Mutating an antibody against an ADF-H domain protein

The target is an ADF-H domain-containing protein from Kickxellaceae, possibly a single domain of it: MNSATCDIDTIVLDNVKKLRLAKQNADTIMAYMMKIDRNTHTVVEDEYYAETTLGELAEELPIGSPRYLLLSYSYKHGDGRVSYPLVLVYYCPVSARPDDLMLYACKLNIFVKLAKLDKTFTLTDSESLTQEWLDQNVTKHAS

The starting antibody Fv, numbered sequentially along each chain, is: VH: EVQLQQSGTVLARPGTSVKMSCKASGYRFTRYTMHWVKQRPGQGLEWIGSIFPRHGNANYKQKFKGKAKLTAVTSASTAYMEVNSLTNEDSAVYYCTRDTRHDLLAYWGQGTLVTVSA VL: DIQMTQTTSSLSASLGDRVTIGCRASQDISYYLNWYQQKPDGAVRLLIYYESLLQSGVPSRFSGSGSGTHFSLTISNLEQEDIGTYFCHQQYTYIETFGSGTKLEIK

Predicted structure:
């Protein structure tokens, strides 16, 4: 990609596509953790999780730094169908530095647009990253 | 195991430049920010700046802008710092240190001693 | 830039003592305050981060406290290996700063 002032690293867009197309297993979660480089203000990769749990992901979220966390998890519909929605968790810990909060807030909309993401939910406490929390947000979004 | 191996001692003349290296191993070099820290003899630690190797952009403390230049060569997993127009005030030990996912300076090189004398 | 002040430049203490090292920030830095130890041979290691959290592998006799502008590092039951210089460090802003250091000697 030819972009010296790119908002999003090309590897991030590639990995978002990879996650979107991946075959999901009901017993595990695939996820992609992303951060913003404070030198370039570009969304860059942090870590890719081919097989994880929500509990492990919650432990991976930094105490004082925001993250964009893209994950695919099993969601059971009211009619019994199971789907694997792709969810962006915008992690904004209350302890984050003001400059980080501003930077991540400024980039969120352009990232969501360029990465073609639909479901975006804000998380301020890492311990709230649970099946119940995700299900509630996905259900509300669909209404 | 994360390791940062810095280049050896430099004896330099005033007015010249020095370029020192920090070779990284045991991790994915392009994923973490490298920081540089100066320590003059008998004095404390002074943060110089940082570089994100994947994109090569650097931040500097104001006093080091134009004085220090941070670069990185990703194919060699090596960060560099060049200090120009050397004076006696540049005589110091220079450390490279890598951050963590929590932005902490947890991994330190052994330091490079630079001595500037006529 | 944020100035970090360690008014005590050196301390002498006996083995087994409880030692407290202070650090002041020129503005509120919340809890973005870390503590480092530099051994006499020059080796530097992180001790405490986010004001009070203990880095992995660091003995529990080290502890941090404070918030905002006033911070302290406490070493309980001082041991010979604790000799060195202790630095506070702020990361509230992207331009980072260290305190001037407090040298700890064992009498």
């Amino acid at each position: 990609m030819n972009s010296a002032t790119c908002d999003i690293d090309t590897i991030v867009l590639d990995n978002v596509k990879k996650l979107r197309l991946a075959k999901q297993n009901a017993d595990t979660i695939m996820a992609y953790m992303m951060k913003i480089d404070r030198n370039t203000h570009t969304v860059v990769e942090d870590e890719y999780y081919a097989e994880t749990t929500l509990g492990e992901l919650a432990e991976e979220l930094p105490i004082g730094s925001p993250r964009y966390l893209l994950l695919s998890y099993s969601y059971k519909h009211g009619d019994g169908r199971v789907s694997y929605p792709l969810v962006l968790v915008y992690y904004c810990p209350v302890s984050a530095r003001p400059d980080d909060l501003m930077l991540y807030a400024c980039k969120l909309n352009i990232f969501v647009k360029l990465a073609k993401l639909d479901k975006t939910f804000t998380l301020t406490d890492s311990e709230s990253l649970t099946q119940e929390w995700l299900d509630q947000n996905v259900t509300k979004h669909a209404s | 195991e994360v390791q940062l191996q810095q280049s050896g001692t430099v004896l330099a003349r005033p007015g010249t430049s020095v370029k020192m290296s920090c070779k990284a191993s045991g991790y994915r070099f392009t994923r973490y920010t490298m920081h540089w820290v100066k320590q003059r003899p008998g004095q404390g630690l002074e943060w110089i700046g940082s570089i994100f190797p994947r994109h090569g952009n650097a931040n500097y403390k104001q006093k080091f802008k134009g004085k220090a230049k941070l670069t990185a060569v990703t194919s060699a997993s090596t960060a560099y710092m060049e200090v120009n127009s050397l004076t006696n005030e540049d005589s110091a030990v220079y450390y490279c240190t890598r951050d963590t996912r929590h932005d902490l300076l947890a991994y330190w090189g052994q330091g490079t001693l630079v001595t500037v004398s006529a | 830039d944020i100035q970090m002040t360690q008014t005590t430049s050196s301390l002498s203490a006996s083995l087994g003592d409880r030692v407290t090292i202070g650090c002041r920030a020129s503005q509120d830095i919340s809890y973005y305050l870390n503590w480092y130890q530099q051994k006499p041979d020059g080796a530097v290691r992180l001790l405490i981060y986010y004001e009070s959290l203990l880095q992995s592998g660091v003995p529990s006799r080290f502890s941090g406290s404070g918030s905002g502008t006033h911070f302290s590092l406490t070493i309980s039951n001082l041991e010979q290996e604790d000799i060195g210089t202790y630095f506070c460090h702020q990361q509230y802003t992207y331009i980072e700063t260290f305190g001037s250091g407090t040298k700890l000697e064992i009498k």

All structures and binding effects described here are computed, and none has been measured.

Problem. Light S30, in CDR-L1, makes no steady contact with the target. What does the longer side chain of light S30R bring?

Solution. Predicted affinity is lower, so the starting design remains the baseline. The arginine only grazes target V94, S95, A96 and P98, although light Y32 gains a hydrogen bond to the A96 backbone. That stretch has no acidic side chain, so the new charge probably goes unrewarded.

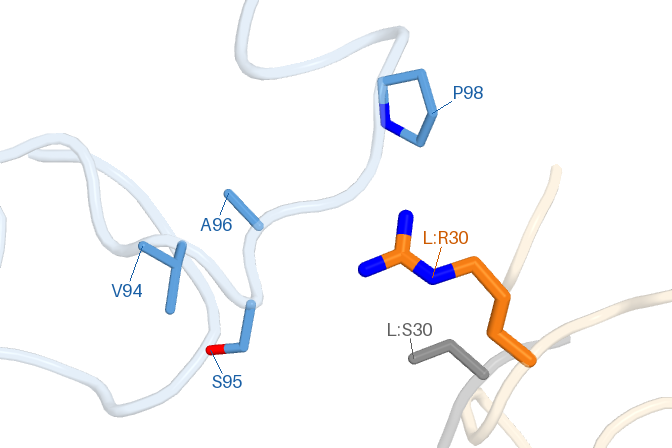
Light S30R beside target V94, S95, A96 and P98, with the old side chain gray, the new one orange and target residues blue. Here and below, any dashes link polar atoms that lie close in one sampled model; the text follows the consensus of the predictions, so the two can differ.

Problem. Heavy N59, in CDR-H2, hydrogen bonds to target N39. Heavy N59Q lengthens the side chain by one carbon. Does that matter?

Solution. Predicted affinity hardly moves, and the baseline stays. Glutamine rests against N39 without the hydrogen bond, which suggests that the bond is worth little or that packing makes up for it.

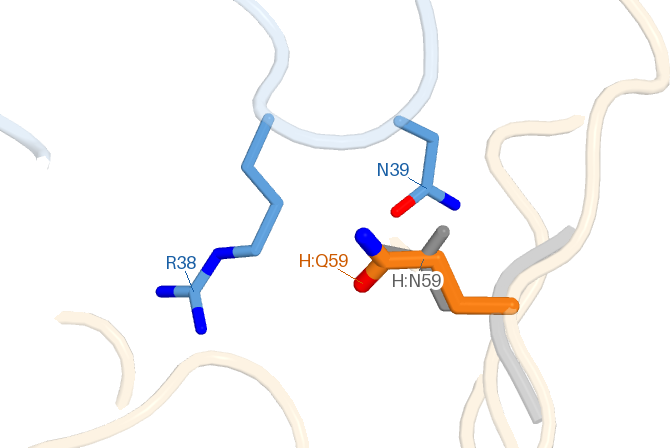
Heavy N59Q with target R38 and N39.

Problem. Heavy H55, in CDR-H2, hydrogen bonds to target D9 and packs against D9, T40 and T42. Light Y94, in CDR-L3, lies against target R38, R97, D99 and D100 and hydrogen bonds to D100. How does a variant with heavy H55Q and light Y94K fare?

Solution. It suffers a large predicted loss and is dropped. Glutamine keeps the bond to D9 but packs only on T40, while lysine barely reaches R38. Both sites lose packing, and this variant alone cannot say which matters more.

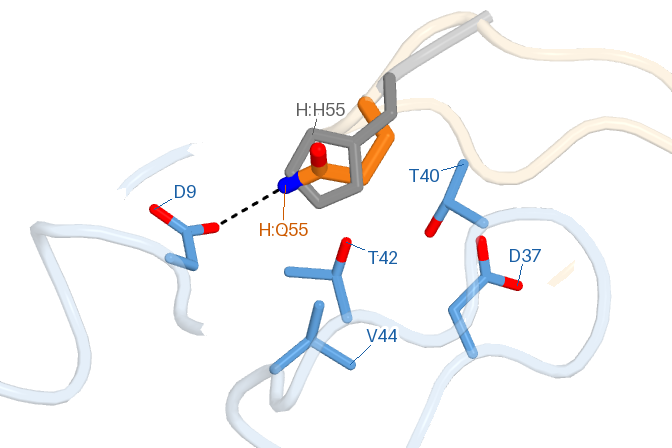
Heavy H55Q among target D9, D37, T40, T42 and V44.

Problem. Heavy F52, in CDR-H2, sits against target D37 and V44. What happens when heavy F52L replaces its ring with a smaller, branched side chain?

Solution. Predicted affinity is about the same, and the baseline is kept. Leucine covers the same residues. Heavy H55 now touches V44 too, while heavy R31 loses a backbone hydrogen bond to target K35. A moderately sized nonpolar group appears to be enough here.

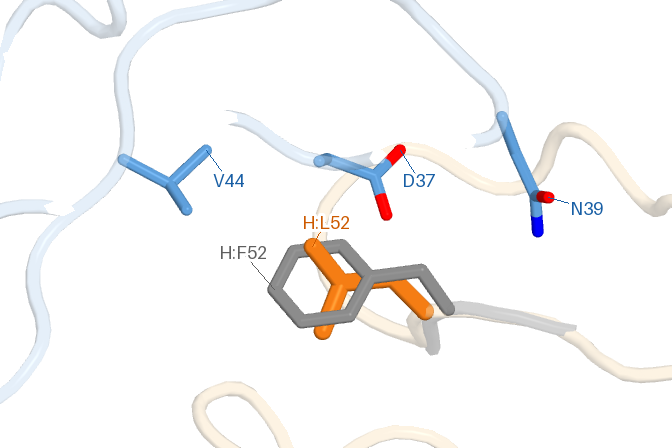
Heavy F52L with target D37, N39 and V44.

Problem. Heavy R54, in CDR-H2, forms a salt bridge with target D9. Heavy R101, in CDR-H3, forms salt bridges with target D46 and E60 and backbone hydrogen bonds with E60 and R67, despite sharing R67's charge. What follows from heavy R54A with heavy R101M?

Solution. Predicted affinity is far lower, and the variant is discarded. It has no reliably modelled binding position, so its contacts cannot be read. Removing positive charges that face acidic residues is a plausible cause, though the two mutations cannot be separated.

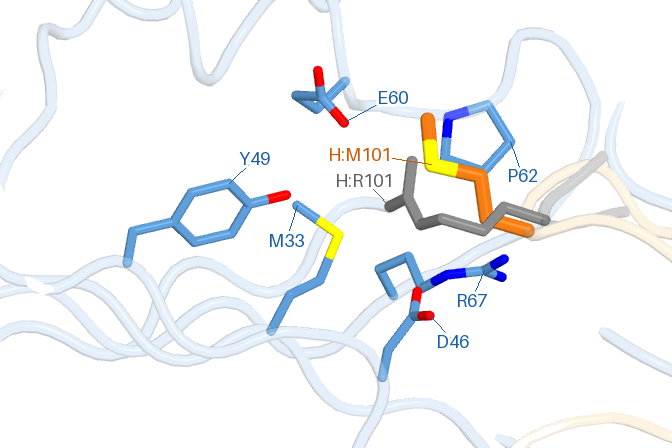
Heavy R101M near target D46, E60, P62 and R67.

Problem. Heavy A58, in CDR-H2, just brushes target N39, and light Y92, in CDR-L3, packs against target P98. What is the effect of heavy A58L together with light Y92F?

Solution. The result is a large predicted loss, with no trustworthy placement on the target, and the baseline holds. Leucine adds bulk and phenylalanine removes a hydroxyl, but the old contacts do not explain so big an effect.

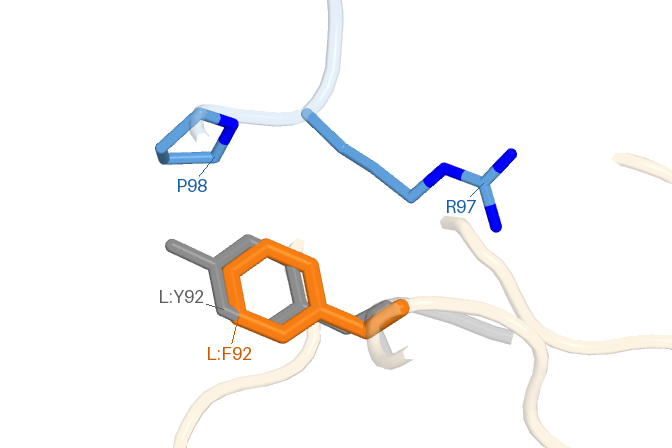
Light Y92F beside target R97 and P98.

Problem. Light Y31, in CDR-L1, rests on target S95, while heavy R101 pairs with target D46 and E60. How do heavy R101Y and light Y31L do together?

Solution. Predicted affinity falls steeply, and neither mutation is kept. The complex is too uncertain to assign contacts. Tyrosine can donate a hydrogen bond but cannot form arginine's salt bridges, a likely cost, though the light mutation may contribute.

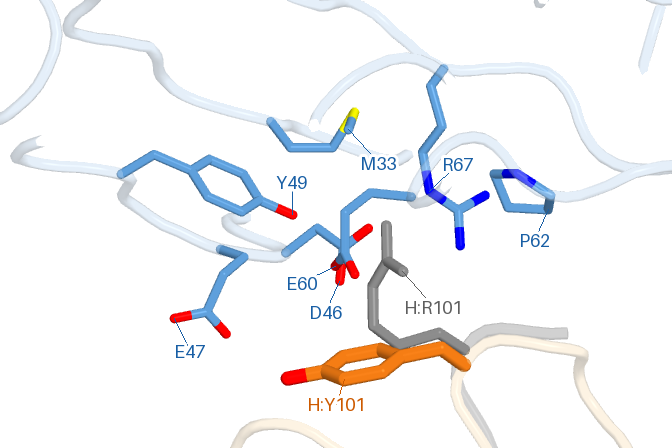
Heavy R101Y, with the variant laid onto the baseline's pose, near target D46, E47, E60 and R67.

Problem. Heavy R31, in CDR-H1, forms salt bridges with target E45 and E47 and hydrogen bonds involving the backbone with K35 and D46. Heavy R101 engages target D46 and E60 nearby. What comes of heavy R31Y plus heavy R101N?

Solution. A large predicted loss rules this variant out. Tyrosine keeps the K35 bond, hydrogen bonds to E45 and packs on E45 and D46. Asparagine retains only the backbone bond to target R67, and heavy H55 loses its bond to target D9. The salt bridges at both mutated sites are gone, and neutral contacts seem a poor substitute on this acidic surface.

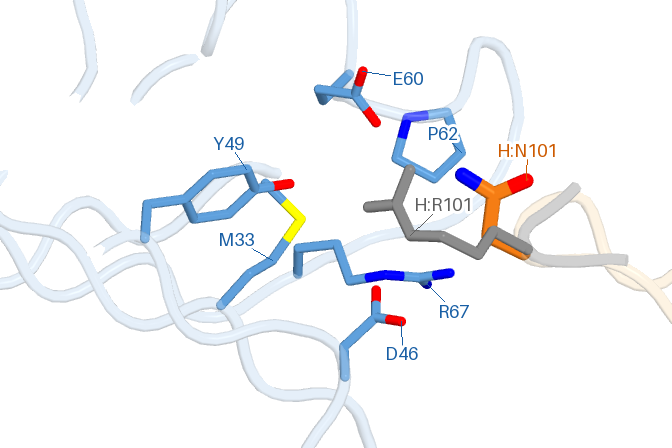
Heavy R101N near target D46, Y49, E60 and R67.

Problem. Light Y32, in CDR-L1, hydrogen bonds to the backbone of target G64, S95 and R97 and packs on the last two. Light Y92 leans on target P98. What if they become light Y32R and light Y92N?

Solution. There is no clear predicted change, so the baseline stands. Arginine preserves the bonds to G64 and S95 and packs on R97 despite their like charges, while asparagine only skims R97 and P98. Light Y94 gains a backbone bond to target R38, and heavy D103 loses its salt bridge there. Neither ring seems essential, perhaps because arginine can also donate bonds to the target backbone.

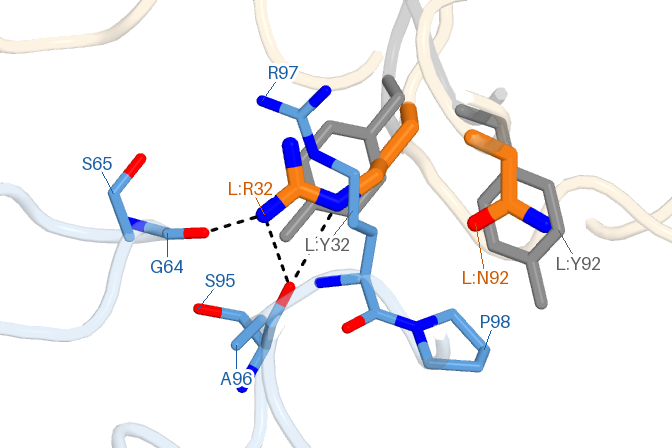
Light Y32R and light Y92N with target G64, S95, R97 and P98.

Problem. Light Y94 spans target R38, R97, D99 and D100, a mix of basic and acidic residues. What does light Y94K do on its own?

Solution. Predicted affinity is much lower, and tyrosine stays. Lysine makes only glancing contact with target R38 and H41 and finds neither aspartate. The likely costs are the ring's broad packing, its hydrogen bond to D100 and a positive charge placed near arginines. This mutation could by itself account for the earlier loss alongside heavy H55Q.

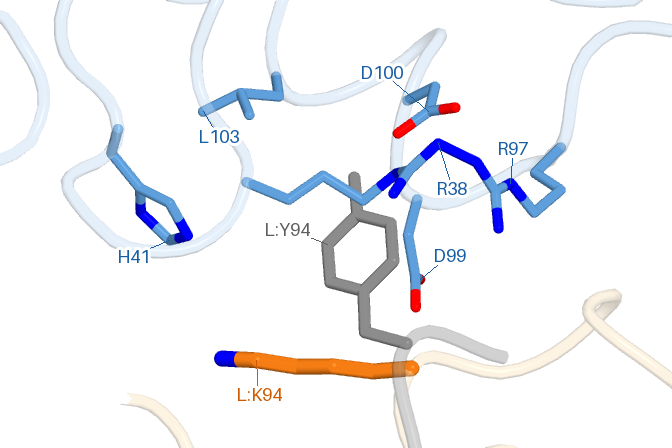
Light Y94K among target R38, H41, R97, D99 and D100.

Problem. Heavy F52 covers target D37 and V44, as leucine also can. How does the larger ring system of heavy F52W compare?

Solution. It brings a large predicted loss and is set aside. Tryptophan leaves D37 and V44 for target K35. Heavy R31 loses its K35 bond and E45 salt bridge, and heavy H55 comes off target T40. New salt bridges, from heavy R28 to target E47 and heavy R31 to target D46, do not compensate. Tryptophan is probably too big and displaces its neighbors.

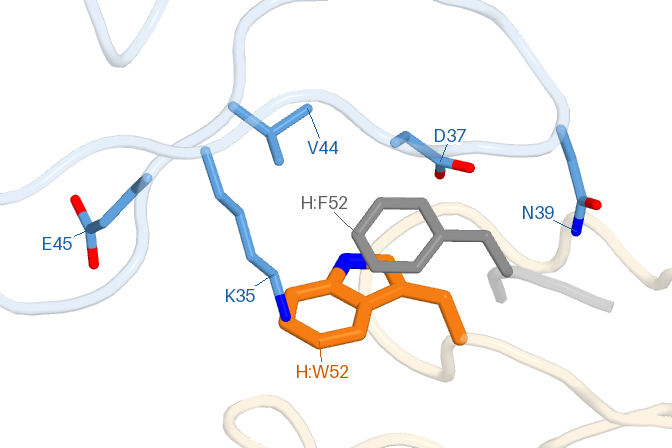
Heavy F52W with target K35, D37, V44 and E45.

Problem. Heavy R54 packs against target D9 and pairs with its charge, and light Y31 touches target S95. Where do heavy R54Y and light Y31I leave the design?

Solution. Predicted affinity is essentially level, and the baseline is unchanged. Tyrosine packs on D9 and hydrogen bonds to it, and isoleucine still meets S95. Heavy R31 and heavy H55 lose their bonds to target K35 and D9, respectively. The D9 salt bridge looks replaceable, as does the ring at light 31, which points toward heavy R101 in the earlier losses involving these positions.

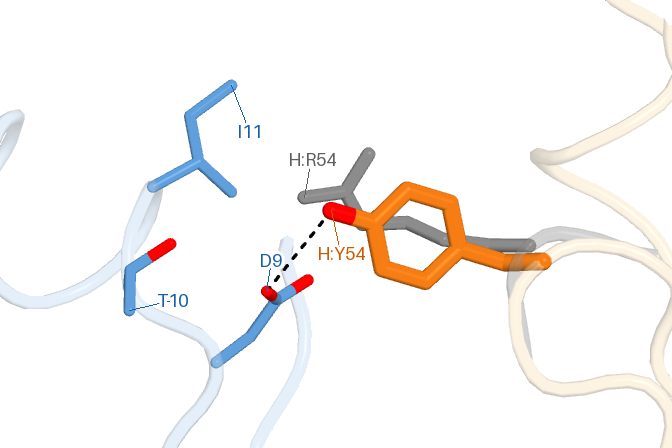
Heavy R54Y beside target D9, T10 and I11.

Problem. Light L53, in CDR-L2, scarcely touches target I63, and heavy R101 bridges target D46 and E60. What is the result of heavy R101L with light L53Y?

Solution. Predicted affinity is far lower, no dependable bound structure emerges, and the variant is dropped. Every uncharged replacement for heavy R101 has now accompanied a large loss. Each came with a second mutation, but the missing charge is the simplest shared explanation.

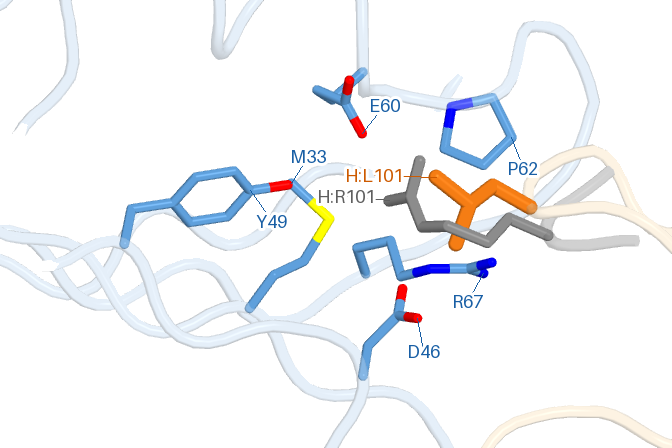
Heavy R101L near target M33, D46, E60 and R67.

Problem. Heavy H55 hydrogen bonds to target D9 and packs against D9, T40 and T42. Leucine has no polar group on its side chain. What does heavy H55L do?

Solution. It gives a predicted gain and becomes the new baseline. Leucine gives up D9 and settles against target D37, T40 and T42. Threonines offer methyl groups as well as hydroxyls, so a nonpolar fit here is probably worth more than the lost hydrogen bond.

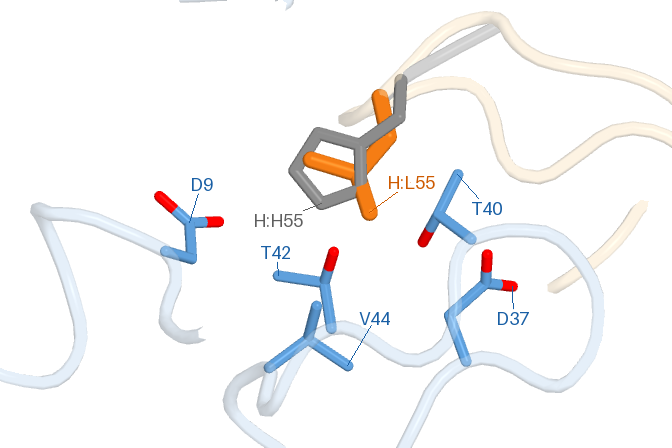
Heavy H55L among target D9, D37, T40, T42 and V44.

Problem. Heavy A58 lies at the fringe of target N39, and light Y92 packs on target P98. With heavy H55L in place, how do heavy A58S and light Y92W perform?

Solution. Predicted affinity stays about where it was, so neither is adopted. Serine hardly touches N39, and tryptophan packs on target R97 as well as P98 without evident benefit. Since light 92 accepts both asparagine and tryptophan, heavy A58L becomes the likelier, though unproven, cause of the loss seen with light Y92F.

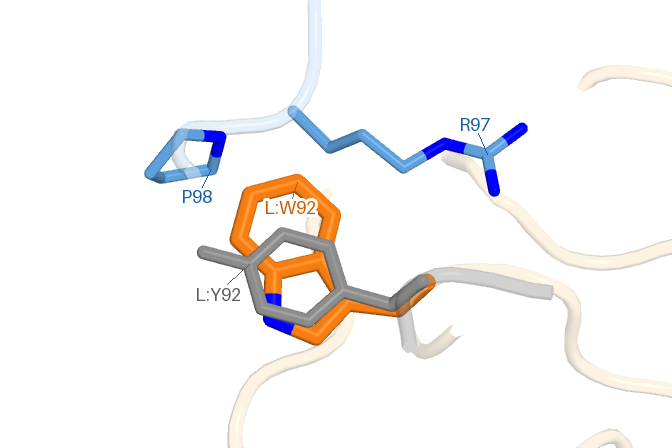
Light Y92W beside target R97 and P98.

Problem. Heavy H102, in CDR-H3, packs on target P62. Light Q91, in CDR-L3, makes a backbone hydrogen bond with target R97. What happens with heavy H102N and light Q91F?

Solution. Predicted affinity is higher, and both mutations join the baseline. Asparagine packs on target P62 and I63 and hydrogen bonds to the I63 backbone. Phenylalanine keeps the R97 bond and adds no target contact, while light Y94 loses its packing on target D100. A closer fit to the I63 loop may explain the gain, but neither mutation is tested alone.

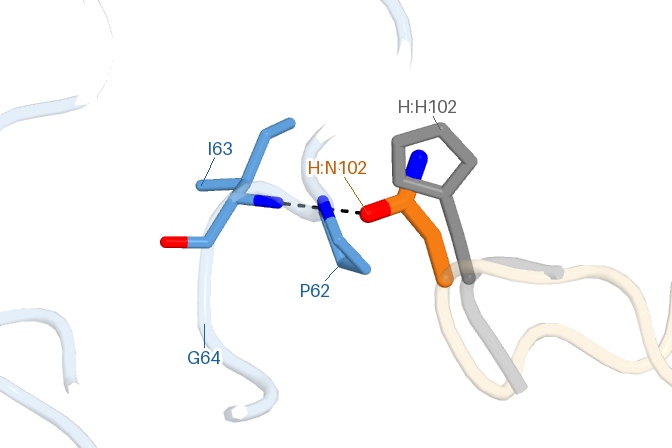
Heavy H102N with target P62, I63 and G64.

Problem. Heavy R101 packs on target D46 and E60 and forms salt bridges with both. Light Y32 bonds to the backbone of target G64, S95 and R97. What do heavy R101K and light Y32Q change?

Solution. Predicted affinity is much the same, and the baseline is retained. Lysine keeps the D46 salt bridge and the backbone bond to target R67 but loses E60. Glutamine bonds to the S95 backbone and packs on R97, and heavy D103 loses its salt bridge with target R38. The contrast with the uncharged replacements suggests that positive charge matters more at heavy 101 than arginine's full set of contacts.

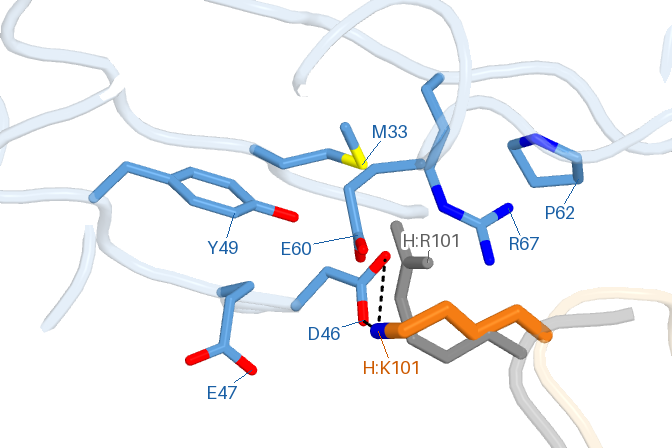
Heavy R101K near target D46, E47, E60 and R67.

The best design carries heavy H55L, heavy H102N and light Q91F, and its predicted affinity is higher than that of the start, with a confidently modelled interface: VH: EVQLQQSGTVLARPGTSVKMSCKASGYRFTRYTMHWVKQRPGQGLEWIGSIFPRLGNANYKQKFKGKAKLTAVTSASTAYMEVNSLTNEDSAVYYCTRDTRNDLLAYWGQGTLVTVSA VL: DIQMTQTTSSLSASLGDRVTIGCRASQDISYYLNWYQQKPDGAVRLLIYYESLLQSGVPSRFSGSGSGTHFSLTISNLEQEDIGTYFCHQFYTYIETFGSGTKLEIK

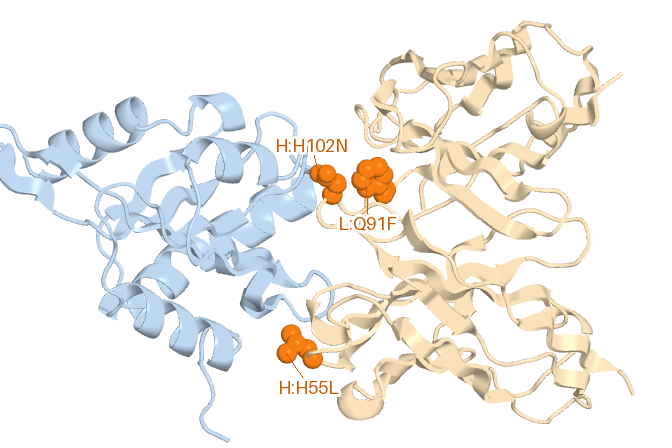
The whole final complex, with the target pale blue, the antibody pale orange and side chains that differ from the start as orange spheres.

Against this target, the predictions favor positive charge facing the acidic patch of E45, D46, E47 and E60: arginine or lysine at heavy 101, and probably arginine at heavy 31. They favor tyrosine over lysine at light 94, among target R38, D99 and D100. Over target D37, T40, T42 and V44, they prefer nonpolar side chains of moderate size, with phenylalanine or leucine at heavy 52 and leucine at heavy 55. Asparagine at heavy 102, bonding to the target I63 backbone, is favored together with phenylalanine at light 91.

Light 32 accepts several hydrogen bond donors facing the target backbone, and heavy 54, heavy 59, light 31 and light 92 allow some variation. The predictions argue against an uncharged residue at heavy 101, tryptophan at heavy 52, lysine at light 94, arginine at light 30 and, less certainly, added bulk at heavy 58.